Fourteen Variants of an Antibody Fv Against KLRG1

Our target was killer cell lectin-like receptor subfamily G member 1, KLRG1, from Archelosauria, an inhibitory receptor of natural killer and T cells. The sequence used may be one domain of it.

Target sequence: MGYDGRCYYFSNGTRNWNESLEFCSSLDASLVIIKTKSDLEIINRYKEHFYYWIGLAKGAEGWRWVDGSPFTNDIITLENEAPNLNCGYLNTEKIVTIACESLRRWICIRDVNPTFGPSRAAS

The binder was an antibody Fv, and its VH and VL are numbered straight along each chain as shown.

Starting design: VH: DVQLVESGGGLVQPGGSRKLSCAASGFTFSKNFMHWVRQAPEKGLEWVAYIFMSDEFKYYADTVKGRFTISRDNPKNTLFLQMTSLRSEDTAMYYCARLGIRGMILHEYMDVWGAGTTVTVSS VL: DIQLTQSPASLAVSLGQRVTISCRASESLSEYGGDELQWYQQKPGQPPKLLIYAVSNLHSGVPARFSGSGSGTDFSLNIHPVEEDDIAMYFCQQHHGHTWTFGGGTKLEIK

Everything here, structures and binding outcomes alike, was computed; nothing was measured at the bench.

The site centered on a target helix, from N18 to L27, with strand residues Y8, Y9 and F10 and loop residues N12, R15 and R105 around it. It mixed greasy surface, such as F23 and L27, with charge: E19 and E22 were acidic, R15 basic. In the starting model, VH did most of the work. Its L106 lay against Y9, F10, S11, F23 and L27, its E108 formed a salt bridge with R15, its K31 formed another with D28, and its F52 covered R15, E19 and E22. VL reached N12 and E19. That was our first baseline.

1. The first variant carried one edit, VL Y32F, in CDR-L1. Under Y32F, the interface with the target was predicted to become neither stronger nor weaker, so the baseline stayed. Y32 had only grazed the target's T14 and R105, and F32 did the same. The edit removed just a hydroxyl, which probably had no important partner here.

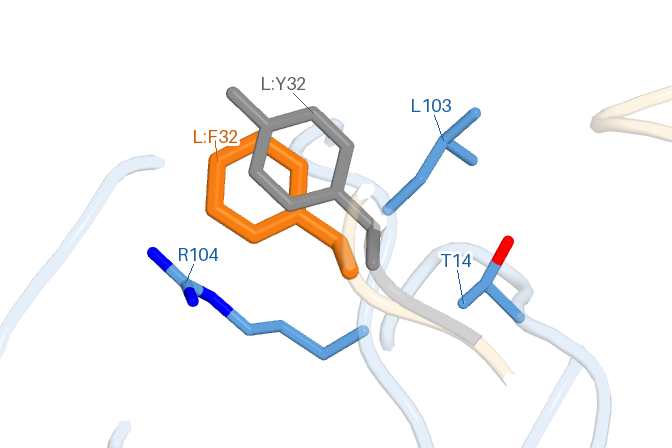
Close-up of VL Y32F, with the old side chain in gray, the new one in orange and target residues T14, L103 and R104 in blue. Only one of the repeated predictions is pictured each time, with dashes for its possible hydrogen bonds; the discussion ignores those that don't recur across predictions.

2. Next came VH F52Y, in CDR-H2. The binder bearing F52Y was predicted to engage the target more tightly than the baseline did, and the edit was carried forward. F52 had rested on the target's R15, E19 and E22. Y52 kept all three contacts and added a hydrogen bond to R15. The likely reason is that tyrosine kept the aromatic ring while offering a polar group to a charged neighbor. Elsewhere, VH F33 now touched E22, and the backbone of VL G33 bonded to R105.

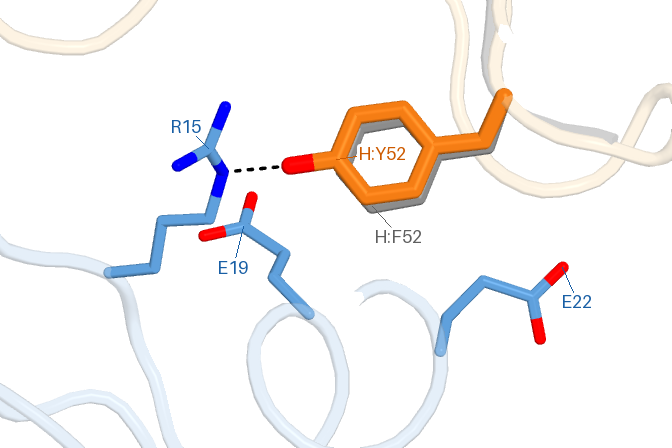
Close-up of VH F52Y with target residues R15, E19 and E22.

3. This variant carried four VH edits: Y52F and F57W in CDR-H2, and I101L and L106A in CDR-H3. Put simply, the set was predicted to make the binder stick to the target much less tightly, and the baseline stayed. Before, Y52 bonded to R15, F57 covered N18, E19 and E22, I101 sat against F23 and L27, and L106 touched five target residues. Afterward the model could not place the binder with confidence, so there were no new contacts to read. Alanine's small side chain may have left the greasy patch under position 106 poorly filled, but with four edits together the blame can't be assigned.

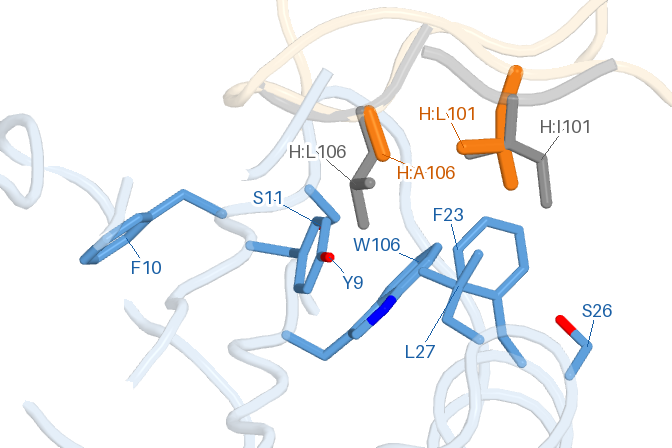
Close-up of VH L106A and I101L with target residues Y9, F10, S11, F23, S26, L27 and W106.

4. Here two edits arrived together: VH E56R in CDR-H2 and VL G34N in CDR-L1. The pair was predicted to render the binder more potent at binding the target, and both edits went into the baseline. E56 had made no steady contact; R56 lightly touched N18 and E22. G34 had only brushed N12 and R105, whereas N34 lay against N12 and bonded to it through its backbone. The backbone of VH S54 also gained a bond to E22, while the F33 contact with E22 and the G33 bond to R105 disappeared. Charge offers one possible reason, since arginine should suit the acidic E19 and E22 better than glutamate did. The two edits were never separated, so the gain belongs to the pair.

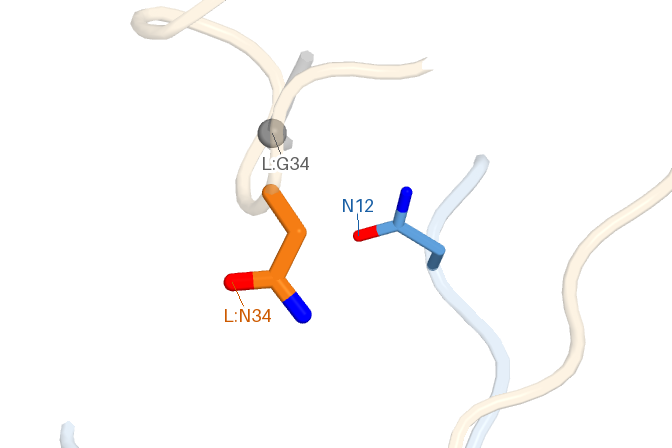
Close-up of VL G34N with target residue N12.

5. The next variant paired VH M104F, in CDR-H3, with VL Y32E. With M104F and Y32E in the sequence, affinity was predicted to be unchanged, and neither was kept. M104 had paired with F10 backbone to backbone and touched the side chains of F10 and Y46. F104 kept the backbone pairing but moved its packing to Y9. At VL 32, the backbone bond to R105 survived the swap. Those surviving backbone bonds, which don't depend on the side chain's chemistry, may be why little changed.

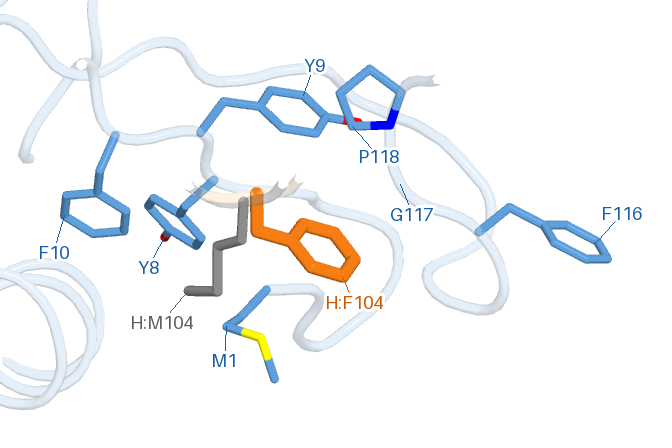
Close-up of VH M104F with target residues M1, Y8, Y9, F10, F116, G117 and P118.

6. VH I101V, in CDR-H3, was tried alone. Under I101V, the interface was predicted to be neither stronger nor weaker, and the baseline held. Both I101 and V101 rested on the target's F23 and L27. Valine is slightly smaller but just as greasy, which probably sufficed here.

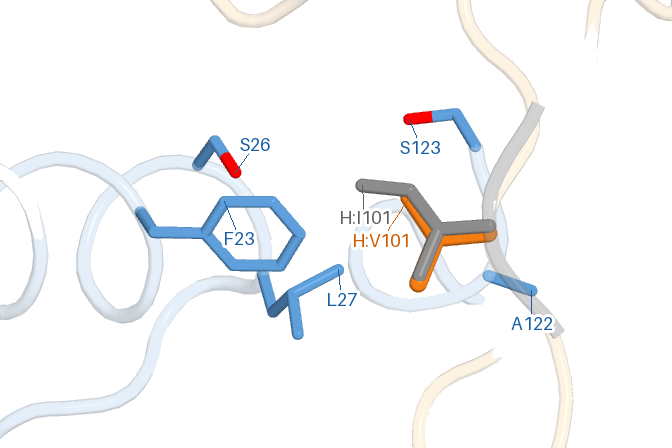
Close-up of VH I101V with target residues F23, S26, L27, A122 and S123.

7. Two CDR-H3 edits followed, VH R102H and L106V. The binder bearing them was predicted to engage the target about as tightly as the baseline did, so neither was adopted. R102 had touched S123; H102 made no steady contact. V106 gave up S11 and L27 but kept Y9, F10, F23 and the backbone pairing with F10. Valine probably still offered enough greasy surface. Around them, F33 regained E22, while VH I105 lost N12 and VL H98 lost R15.

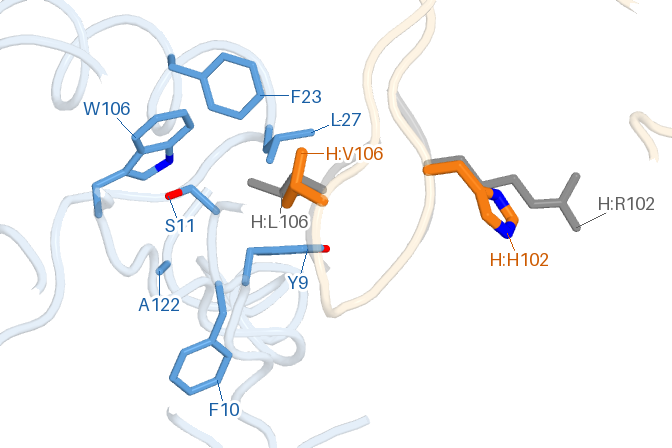
Close-up of VH L106V and R102H with target residues Y9, F10, S11, F23, L27, W106 and A122.

8. This variant joined VH M104Y and E108M, both in CDR-H3. Put simply, the pair was predicted to make the binder stick to the target far less tightly, and the baseline stayed. M104 had paired with the F10 backbone, and E108 had held a salt bridge with R15 while touching F23. No trustworthy placement came back for the variant. Methionine carries no charge and cannot form that salt bridge, which may have contributed, but the two edits were not tested apart.

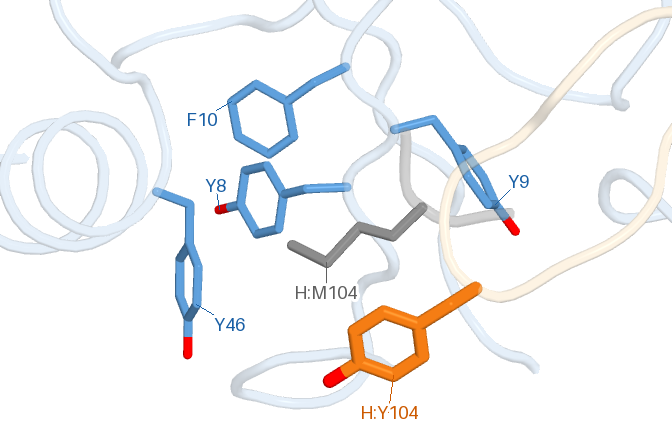
Close-up of VH M104Y, the variant laid onto the earlier design's pose, with target residues Y8, Y9, F10 and Y46.

9. VL E31Y, in CDR-L1, was tested by itself. E31Y was predicted to render the binder neither more nor less potent at binding the target, and it was not carried forward. Neither E31 nor Y31 made a steady contact, which fits the flat result. The nearby N34 lost its backbone bond to N12, with no visible cost in the prediction.

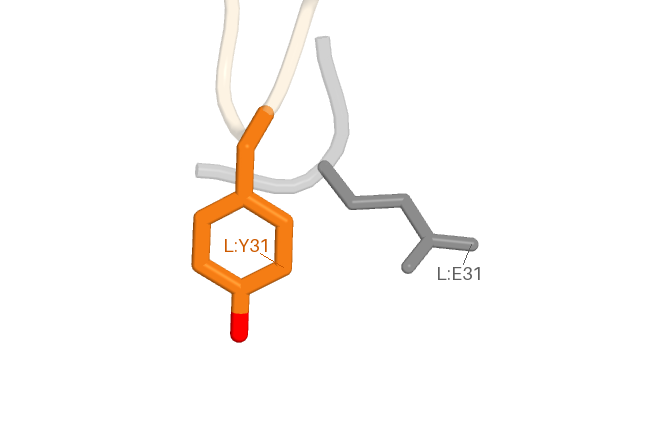
Close-up of VL E31Y, where no target residue is close enough to be drawn.

10. VL Y32G, the neighboring position, came next. With Y32G in the sequence, affinity was predicted to be unchanged, and the baseline stayed. Y32's backbone bond to R105 was lost, and VL E36 no longer lay against N12. Since glycine has no side chain to speak of, the tyrosine's was probably contributing little.

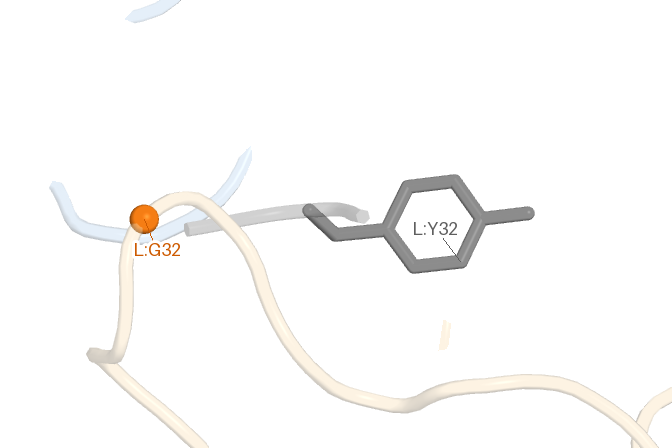
Close-up of VL Y32G, the old binder laid onto the new pose, where no target residue is close enough to be drawn.

11. Four edits were combined here: VH L99H and M110L in CDR-H3, and VL E31Y and Y32G in CDR-L1. Under this set, the interface was predicted to become stronger, and all four were carried forward. The contacts don't explain why. H99 lost a faint touch on F23, and position 110 met nothing before or after. Y31 grazed N12 and R105, and G32 grazed F50 and R105 in place of the old backbone bond. Both VL edits had been neutral alone, so the gain came either from the VH edits or from the combination; we can't say which.

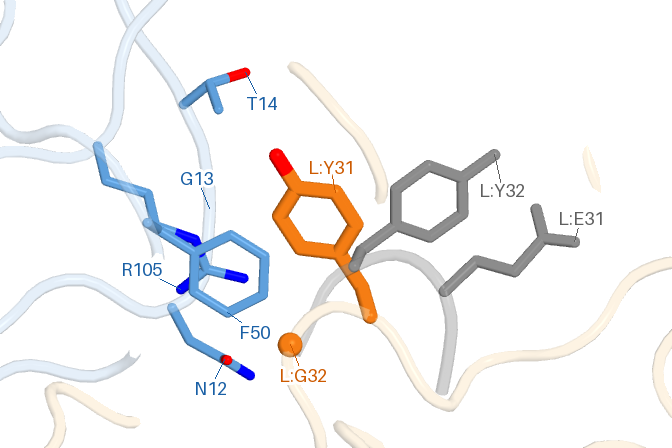
Close-up of VL Y32G and E31Y, the old binder laid onto the new pose, with target residues N12, G13, T14, F50 and R105.

12. VH F27A, in CDR-H1, was a single edit. The binder bearing F27A was predicted to engage the target as tightly as the baseline did, and F27 was retained. Neither side chain had a steady target contact, so there was little direct binding to lose.

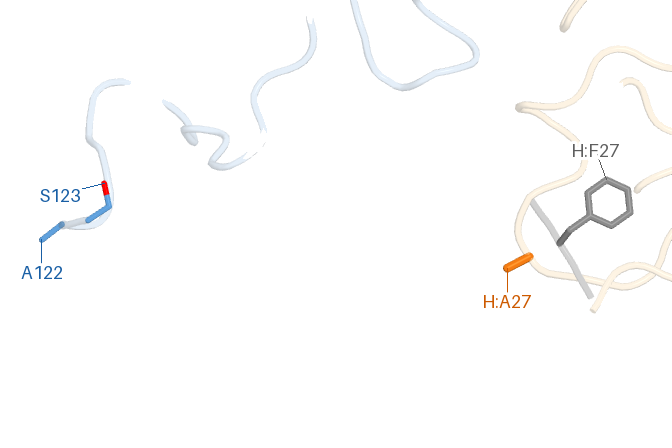
Close-up of VH F27A with target residues A122 and S123.

13. This variant carried VH S54G, in CDR-H2, and I105L, in CDR-H3. Put simply, the two edits were predicted to make the binder stick to the target just as before, and neither was kept. Position 54 grazed E22 either way. I105 had sat against N12; L105 moved to F10 and paired with the N12 backbone. VH L106 lost its pairing and packing with F10 but picked up the target's W106, and the backbone of VH M53 lost its bond to E22. These gains and losses may simply have balanced.

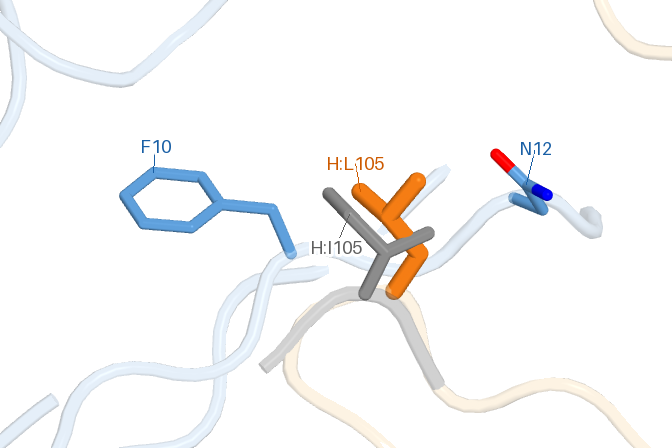
Close-up of VH I105L with target residues F10 and N12.

14. VH Y59F, in CDR-H2, was also tested alone. Y59F was predicted to render the binder neither more nor less potent at binding the target, so Y59 stayed. Y59 had made a hydrogen bond to E19; F59 rested against E19 instead. Y52 gained a side-chain bond to the backbone of E19, which may have compensated, while M53 lost its backbone bond to E22.

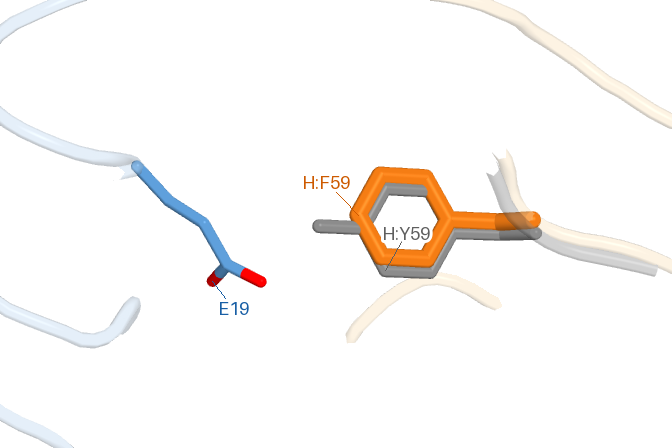
Close-up of VH Y59F with target residue E19.

The overall best was therefore the baseline set by the eleventh variant. It carried VH F52Y, E56R, L99H and M110L, and VL E31Y, Y32G and G34N, and was predicted to bind far better than the starting design.

Final design: VH: DVQLVESGGGLVQPGGSRKLSCAASGFTFSKNFMHWVRQAPEKGLEWVAYIYMSDRFKYYADTVKGRFTISRDNPKNTLFLQMTSLRSEDTAMYYCARHGIRGMILHEYLDVWGAGTTVTVSS VL: DIQLTQSPASLAVSLGQRVTISCRASESLSYGGNDELQWYQQKPGQPPKLLIYAVSNLHSGVPARFSGSGSGTDFSLNIHPVEEDDIAMYFCQQHHGHTWTFGGGTKLEIK

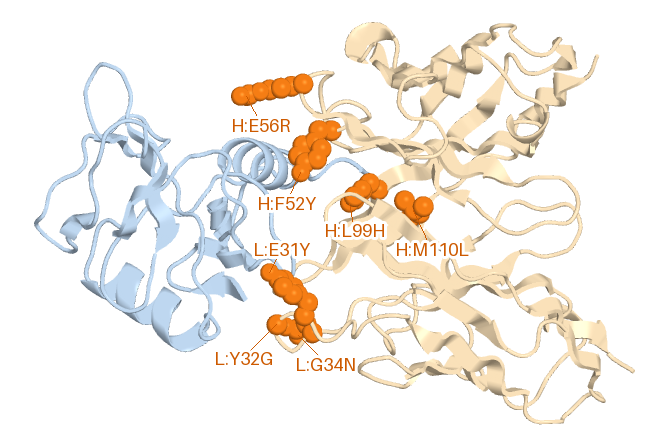
The whole final complex, target in pale blue and binder in pale orange, with the side chains that differ from the start as orange spheres.

So what does this target want, as far as the predictions go? They favor a VH-led interface. Over F23, L27 and the F10 strand, they favor greasy side chains at VH 101 and 106. Isoleucine and valine served equally at 101, and valine was tolerated at 106 alongside another edit. Alanine at 106 is best avoided, though it was seen only within a set that failed badly in the predictions.

Around R15, they favor tyrosine at VH 52, the clearest single lesson here. They also favor keeping the acid at VH 108, with the caveat that its replacement was tested only beside M104Y. Near E19 and E22, arginine at VH 56 looks preferable to glutamate, and asparagine at VL 34 suits N12, but those two were credited only as a pair. An aromatic ring at VH 59 sufficed with or without its hydroxyl.

VL 31 and 32 were forgiving when changed alone, as was VH 27. VH K31, with its salt bridge to D28, was never varied, so keeping it is prudent rather than proven.